Tuning an antibody against the cation-independent mannose-6-phosphate receptor

The target is a domain of this receptor (UniProt P08169): LLCGVSDGKQRFDLSALARHSELEQNWEAVDGSQREAEKKHFFINICHRVLQTGQARGCPEDAAVCAVDKNGSKNLGRFISSPTREKGNIQLSYSDGDECGGGQKIITNITLMCKPGDLESAPVLTTSRADGCFYEFEWRTAAACVL

The starting antibody Fv is: VH: QVQLVQSGAEVKKPGASVKVSCKAFGYTFTEYTMHWVRQAPGQGLEWVGWIEPYLGGTSYAQKFQGRVTMTRDTSISTAYMELSRLRSDDTAVYYCAREPWSSYGFFDSWGQGTMVTVSS VL: DIQMTQSPSSVSASVGDRVTIACQASNYIVNWLNWYQQRPGKAPQLLIYAASSLQSGVPSRFSGSGSGTDFTLTINSLQPEDFATYYCQQGWVIPLTFGGGTKLEIK

Folding the sequences together gives this model.
């Protein structure tokens, strides 16, 4: 597996966003569309499983995205595919998450968009499908810029 | 008033099993993770494991893996810890303790403790 | 696993004294450090969570500080009821782990 993509002319490397040690923290997003008691917290890593620390300490061992709420922790997808180029952006698709009904497993897509000079941004939840089987995040970051 | 009430003291022989219960009062049982912590006589506190009562997911400290099973019955707001193949060094007070689902990993209410004595 | 080291293991002090108990984590735990008081024959009770936040109902003479790996519990103006054993505990990563305890004896 690669933490980047190349088309022969341009090279992209997302490894600056990867969190590998307990001295670092997972990336986090919150579904602000819910009441406070129903809020779902998303712990996200890039090209790596989530760190099982803090509020994510109960996350499934192999999750690359983990959702946590009052009912527990769910695996929203694993890092088992390399990033791809999608319409000028970089897409990272995490698949083979927890069962979500009908024999389906949860998939999460992260679209990374170049924003020069900004490595302090965070992913933003843009889609949470009603059946619980699909999630999308958008992330504007310098790490998505051509090398 | 939040209260955790545990089953009574147990005396067991080596090789046996023990099952300790912890009944919860005064709060929504499924909104708090239940932990088990033990304390050998004159010793400090040792985390055994936890159960998330809504879905029943568990995690155990490595030294208890394969010997401990944590379960719950949500209809009576009761958590259980079963420890098998008991040894004399399992002699301890076993506490249940609850943790809010979104916390700093702290235990804001504890059961009274259940003494488990393992002797031949 | 993160090992928690408490010092001292025991301390003897007089009513009115200031007592400081140290707790060190073997690895970074941000501020996910909690303190408990355990009186003889009783279950532990939460005193302080998140390094410095006082649990409801706990007297203001108790305070906590620190972050990262080094943490301190301070009891100002020690009272007779503070005679107990004190434990730190990290909540950052599983398995959750406790310090070895500090027994506070009143002279």
């Amino acid at each position: 597996l690669l933490c980047g993509v190349s088309d022969g002319k341009q090279r992209f490397d997302l490894s600056a966003l990867a969190r590998h040690s307990e001295l670092e923290q997972n990336w986090e997003a919150v579904d602000g569309s819910q009441r406070e008691a129903e809020k779902k917290h998303f712990f996200i890593n890039i090209c790596h499983r989530v760190l099982q620390t803090g509020q994510a300490r109960g996350c499934p061992e192999d999750a690359a995205v983990c959702a946590v709420d009052k009912n527990g922790s769910k695996n929203l997808g694993r890092f088992i595919s390399s990033p791809t180029r999608e319409k000028g952006n970089i897409q990272l698709s995490y698949s083979d998450g927890d069962e979500c009904g009908g024999g389906q497993k949860i998939i999460t897509n992260i679209t990374l968009m170049c924003k020069p000079g900004d490595l302090e941004s965070a992913p933003v939840l843009t889609t949470s499908r009603a059946d619980g089987c699909f999630y999308e995040f958008e992330w504007r970051t310098a790490a998505a810029c051509v090398l | 008033q939040v209260q955790l009430v545990q089953s009574g003291a147990e005396v067991k022989k080596p090789g046996a099993s023990v099952k300790v219960s912890c009944k919860a009062f005064g709060y929504t049982f499924t909104e708090y993770t239940m932990h088990w912590v033990r304390q050998a006589p004159g010793q400090g506190l040792e985390w055994v494991g936890w159960i998330e009562p809504y879905l029943g997911g568990t995690s155990y400290a490595q030294k208890f893996q394969g010997r401990v099973t944590m379960t719950r019955d949500t209809s009576i707001s009761t958590a259980y810890m079963e420890l098998s193949r008991l040894r004399s060094d399992d002699t301890a007070v076993y506490y249940c303790a609850r943790e809010p689902w979104s916390s700093y990993g702290f235990f804001d209410s504890w059961g009274q403790g259940t003494m488990v004595t393992v002797s031949s | 696993d993160i090992q928690m080291t408490q010092s001292p293991s025991s301390v003897s002090a007089s009513v009115g004294d200031r007592v400081t108990i140290a707790c060190q984590a073997s690895n970074y735990i941000v501020n996910w450090l909690n303190w408990y008081q355990q009186r003889p024959g009783k279950a532990p009770q939460l005193l302080i969570y998140a390094a410095s936040s006082l649990q409801s109902g706990v007297p203001s003479r108790f305070s906590g500080s620190g972050s990262g790996t080094d943490f301190t519990l301070t009891i100002n103006s020690l009272q007779p009821e503070d005679f107990a054993t004190y434990y730190c505990q990290q909540g950052w990563v599983i398995p959750l782990t406790f310090g070895g305890g500090t027994k506070l004896e009143i002279k």

The site is mostly loops, around target E22 and L23, Q52 to G58, and D69 to G72, with H41, F43 and V68 on nearby strands. Antibody residues carry the label VH or VL, and unlabelled residues are the target's. Numbering runs sequentially along each chain.

Every structure and change in binding here is computed, not measured. Each mutant is made from and compared with the template, the best design so far, and its mutations are carried forward only if it comes out ahead.

Problem. What happens with VL V30->N in CDR-L1 and VL W92->L in CDR-L3?

Solution. The mutant comes out far behind in the prediction, with no reliable placement on the target. In the template, VL W92 lies against T53 and G54 and makes a backbone hydrogen bond with G54, while VL V30 only grazes Q25. Losing the broad ring is the likelier cause, though neither mutation is tested alone.

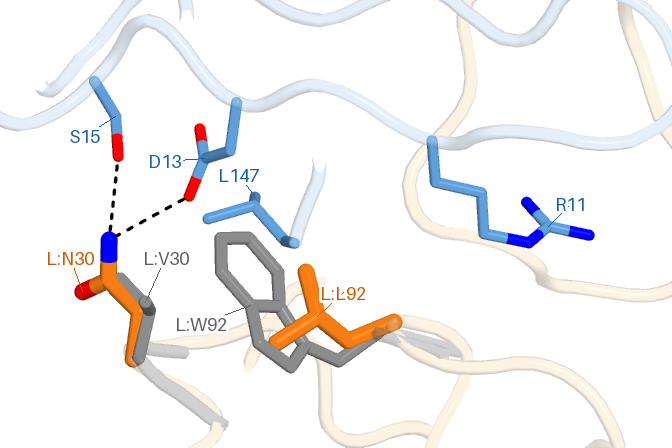
VL W92->L and VL V30->N, with the template overlaid on the mutant's pose, old side chains in gray, new ones in orange and target R11, D13, S15 and L147 in blue. Only one of the repeated predictions is pictured each time, with dashes for its possible hydrogen bonds; the text follows the consensus of the predictions, so the two can differ.

Problem. How does VH W101->E in CDR-H3 fare together with VL V30->M?

Solution. The prediction puts this pair far behind, and the complex cannot be modelled with confidence. VH W101 normally rests on D69 and K70. Glutamate offers less surface and may be repelled by D69, which probably matters more than changing the marginal contact of VL V30.

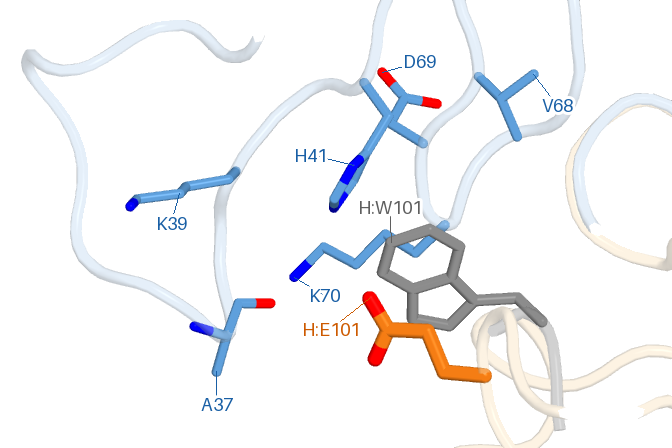
VH W101->E with target H41, V68, D69 and K70.

Problem. What follows from VH E31->Y in CDR-H1 and VH W50->Q in CDR-H2?

Solution. Predicted binding stays about level. VH Y31 still leans on K70 but cannot form the salt bridge, and VH Q50 gives up the contact with G58. Elsewhere, VL V93 reaches E22. The lost contacts seem either dispensable or compensated.

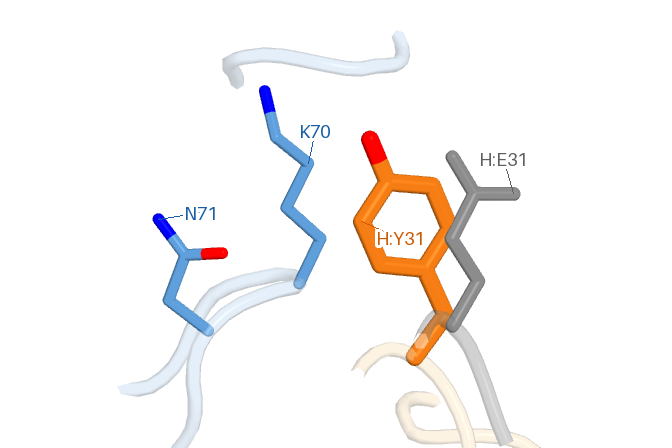
VH E31->Y beside target K70 and N71.

Problem. Where do VH S102->Y in CDR-H3 and VL V30->Q leave the design?

Solution. It comes out ahead in the prediction and becomes the template. The serine hydrogen-bonds to Q55, whereas the tyrosine hydrogen-bonds to H41 and packs against both H41 and Q55. VH S103 adds a backbone hydrogen bond to Q55. Since VL Q30 only brushes Q25, as the valine does, the tyrosine's longer reach is the probable, though unisolated, explanation.

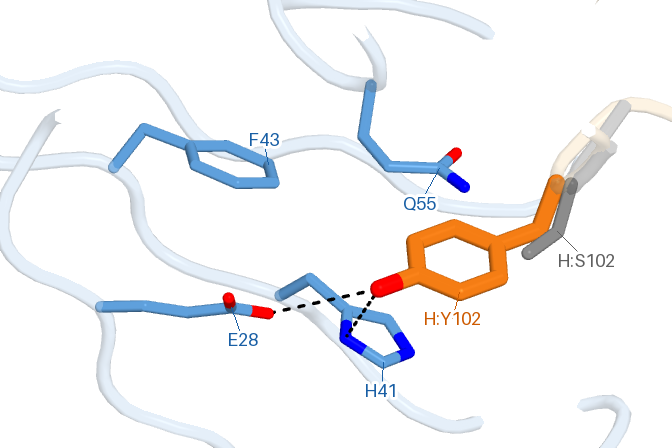
VH S102->Y among target E28, H41, F43 and Q55.

Problem. What is the effect of VH Y54->N and VH L55->K, neighbours in CDR-H2?

Solution. The mutant edges slightly ahead in the prediction, so both mutations are kept. VH N54 preserves the packing against N71 and adds a hydrogen bond to the K70 backbone, while VH K55 only skims the loop. The salt bridge from VH E31 to K70 disappears, perhaps limiting the gain.

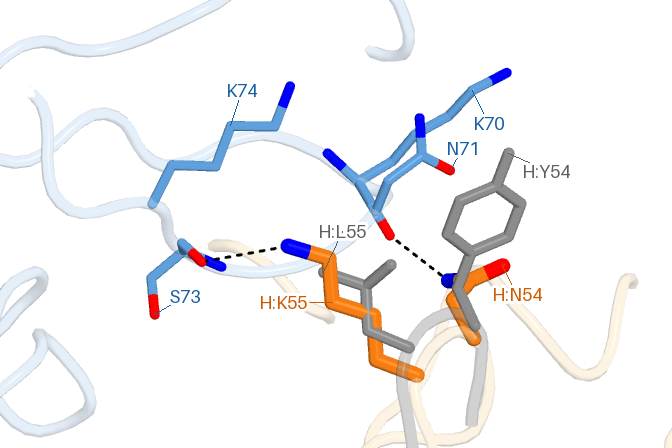
VH Y54->N and VH L55->K with target K70, N71, S73 and K74.

Problem. How does VL W32->Q in CDR-L1 compare?

Solution. It roughly ties in the prediction. The ring's packing against G54 and Q55 gives way to a hydrogen bond with Q55. VH E31 regains its salt bridge, while VH W50 and VH E52 lose contacts, so the exchanges may cancel.

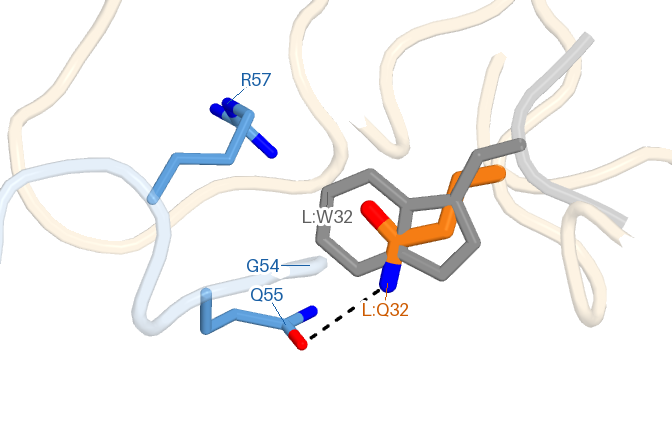
VL W32->Q near target G54, Q55 and R57.

Problem. What does VL L96->W in CDR-L3 do?

Solution. It falls behind in the prediction. The leucine hardly reaches R57, and the tryptophan packs against it, yet VH E52 and VH N54 lose their packing on G72 and N71. The bulky ring may shift the antibody's seating, although new salt bridges also appear and the contacts do not settle the cause.

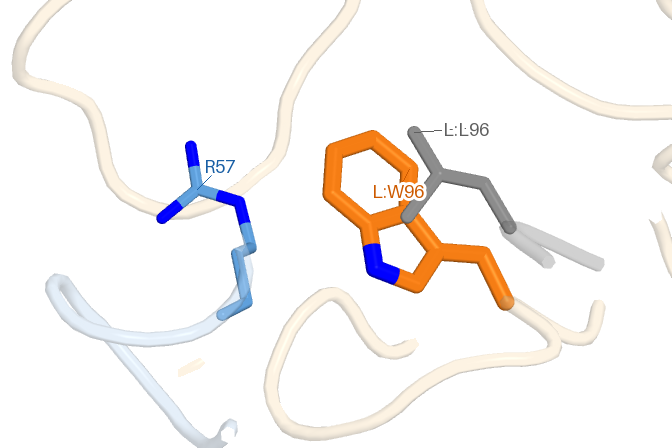
VL L96->W beside target R57.

Problem. What comes of combining VH K55->L with VH S103->N in CDR-H3?

Solution. This mutant lands far behind in the prediction, without a dependable binding pose. In the template, VH K55 scarcely meets the target, while VH S103 makes a backbone hydrogen bond to Q55. A larger side chain there may disturb the shape of CDR-H3, but this pair alone cannot show it.

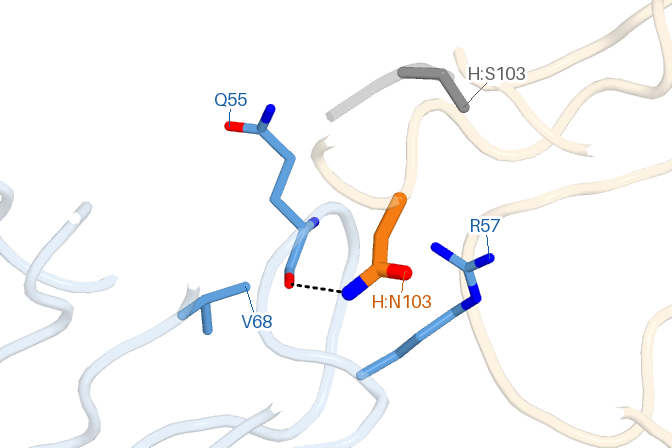
VH S103->N with target Q55, R57 and V68, the template overlaid on the mutant's pose.

Problem. What does VL L96->H do?

Solution. Histidine comes out ahead in the prediction and joins the template. It turns the leucine's faint touch on R57 into both packing and a hydrogen bond, with no contacts lost elsewhere. A compact ring that can accept a hydrogen bond appears to suit this arginine better than tryptophan does.

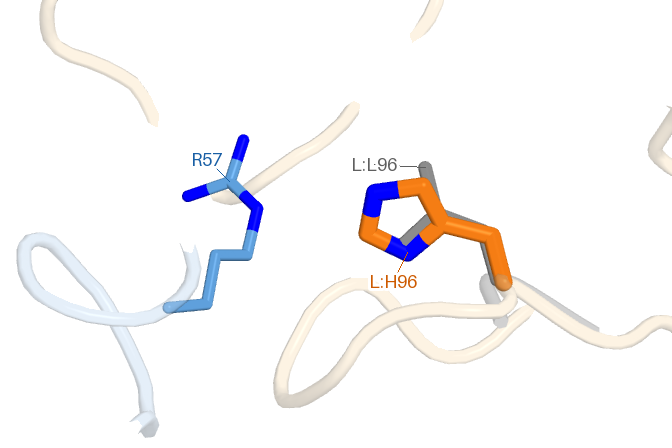
VL L96->H beside target R57.

Problem. How does the design respond to VH E52->N in CDR-H2?

Solution. It moves ahead in the prediction, and the mutation is carried forward. The glutamate rests against G72, whereas the asparagine hydrogen-bonds to the K70 backbone and packs against N71. A short amide, which can donate hydrogen bonds as well as accept them, plausibly matches this loop better. VH K55 also settles against N71, and VL N27 against E22.

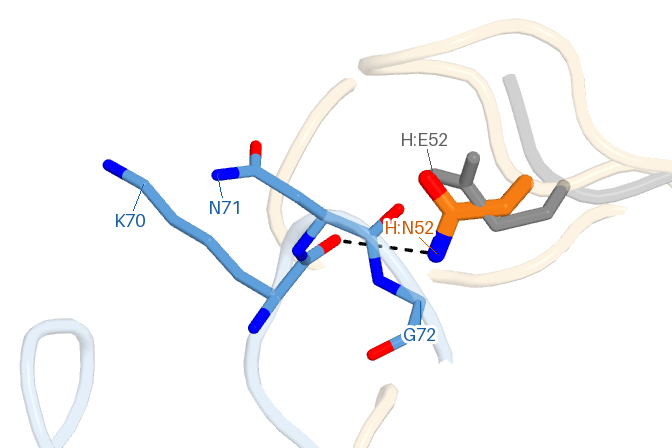
VH E52->N with target K70, N71 and G72.

Problem. What about VL Y28->E in CDR-L1, with VL I94->E and VL H96->Y in CDR-L3?

Solution. Together they come out far behind in the prediction. VL E28 keeps L23 but loses E22, whose like charge may repel it. VL E94 barely reaches R57, and VH W50 loses both R57 and G58. VL Y96 retains the histidine's contacts, so suspicion falls on the glutamates, without proof against either.

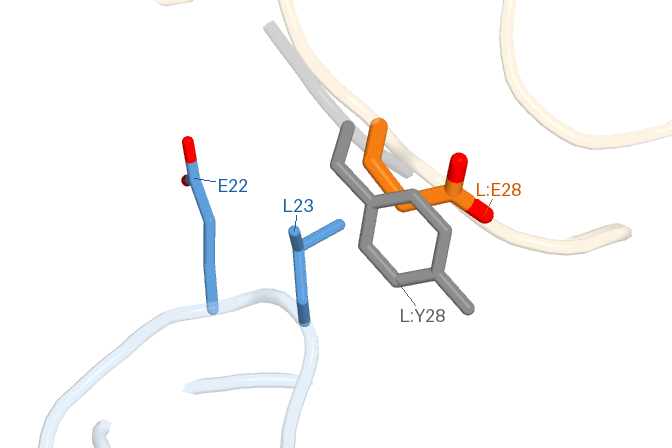
VL Y28->E near target E22 and L23.

Problem. What results from VH G105->E in CDR-H3 and VL Q30->T?

Solution. The prediction leaves the mutant far behind and its position on the target uncertain. Both original residues make only glancing contact, VH G105 with R57 and VL Q30 with Q25. Glutamate might look like a partner for R57, but the loop may need glycine's small size or flexibility.

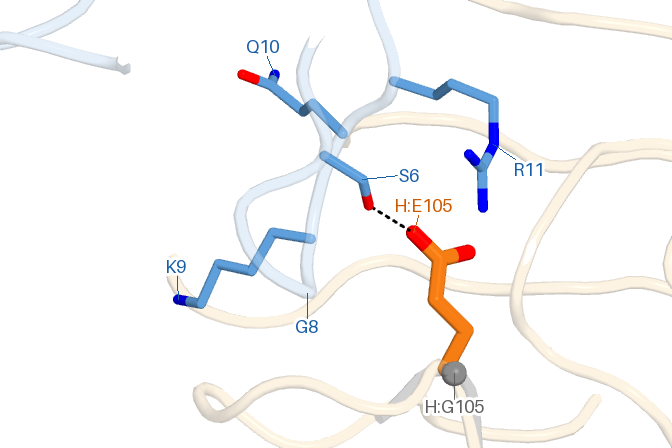
VH G105->E with target S6, G8, K9, Q10 and R11, the template overlaid on the mutant's pose.

Problem. How do VH Y102->Q and, in CDR-L3, VL V93->A fare?

Solution. They come out behind in the prediction. VH Q102 keeps the hydrogen bond to H41 but no longer packs against it, and VH W101 loses H41 and V68. VL A93 also gives up T53. Reduced packing on either chain could account for the result.

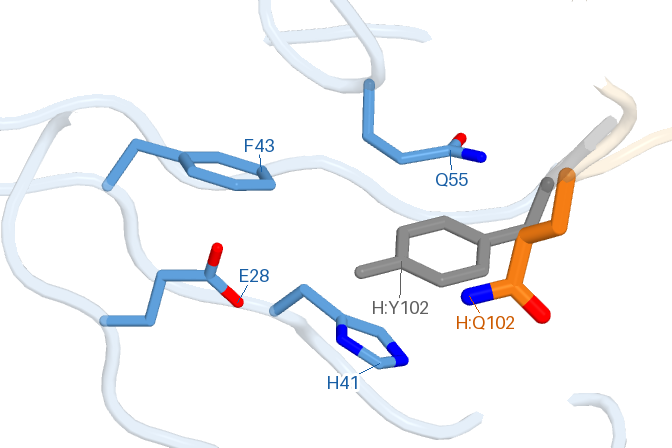
VH Y102->Q among target E28, H41, F43 and Q55.

Problem. What happens with VL G91->T and VL V93->Q, both in CDR-L3?

Solution. The prediction is about even. VL T91 keeps the hydrogen bond to R57, which uses its backbone, and VL Q93 covers T53 as the valine does. VH Y102 gains F43 and V68, possibly offsetting packing lost by VH W50, VH N52 and VL N27.

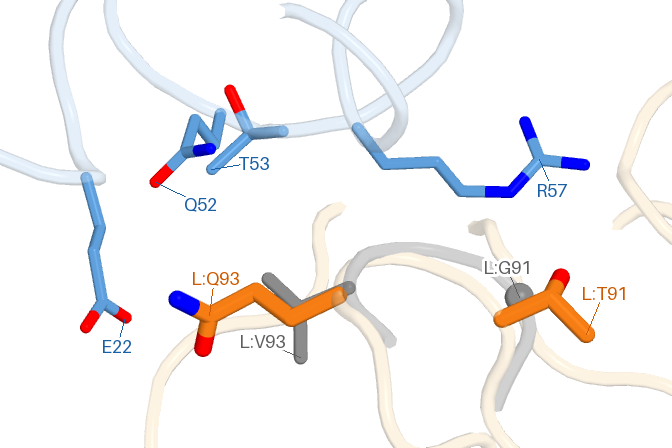
VL V93->Q and VL G91->T with target E22, Q52, T53 and R57.

Problem. What does VH K55->L do by itself?

Solution. It draws about level in the prediction. Either side chain packs against N71, while VH W101 gains a hydrogen bond to the A37 backbone and VH W50 loses R57. This points to VH S103->N as the trouble in the earlier pair, though the template has since changed.

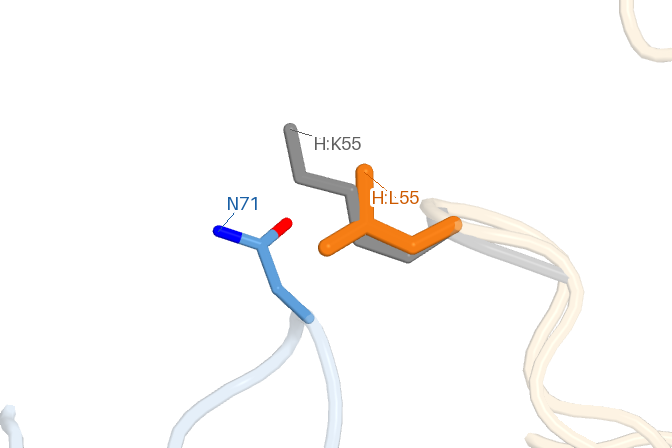
VH K55->L beside target N71.

The best design comes out far ahead of the start in the prediction. It carries VH E52->N, VH Y54->N, VH L55->K, VH S102->Y, VL V30->Q and VL L96->H.

Its sequence is: VH: QVQLVQSGAEVKKPGASVKVSCKAFGYTFTEYTMHWVRQAPGQGLEWVGWINPNKGGTSYAQKFQGRVTMTRDTSISTAYMELSRLRSDDTAVYYCAREPWYSYGFFDSWGQGTMVTVSS VL: DIQMTQSPSSVSASVGDRVTIACQASNYIQNWLNWYQQRPGKAPQLLIYAASSLQSGVPSRFSGSGSGTDFTLTINSLQPEDFATYYCQQGWVIPHTFGGGTKLEIK

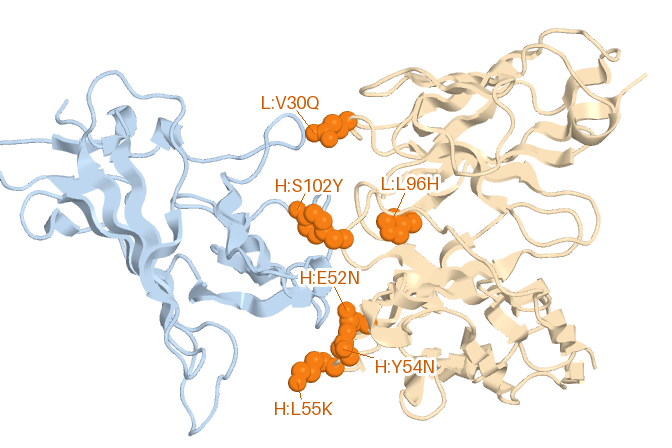
The whole final complex, with the target in pale blue, the antibody in pale orange and side chains that differ from the start as orange spheres.

The predictions favor a binder that surrounds target R57, with a salt bridge from VH E99, a backbone hydrogen bond from VL G91, nonpolar packing from VL I94 and a compact polar ring at VL H96. They favor short amides at VH N52 and VH N54 for the K70 backbone. They also favor aromatic rings across the site: VH W101 and VH Y102 around H41, VL W92 on T53 and G54, and VL Y28 on E22 and L23.

There appears to be more freedom at VH positions 31, 50 and 55 and VL positions 32 and 91, and VL position 93 accepts valine or glutamine. The predictions argue against tryptophan at VL position 96. Less certainly, because the mutations come in combinations, they argue against removing those four aromatic rings, placing glutamate at VL position 28 or 94, and enlarging VH S103 or VH G105.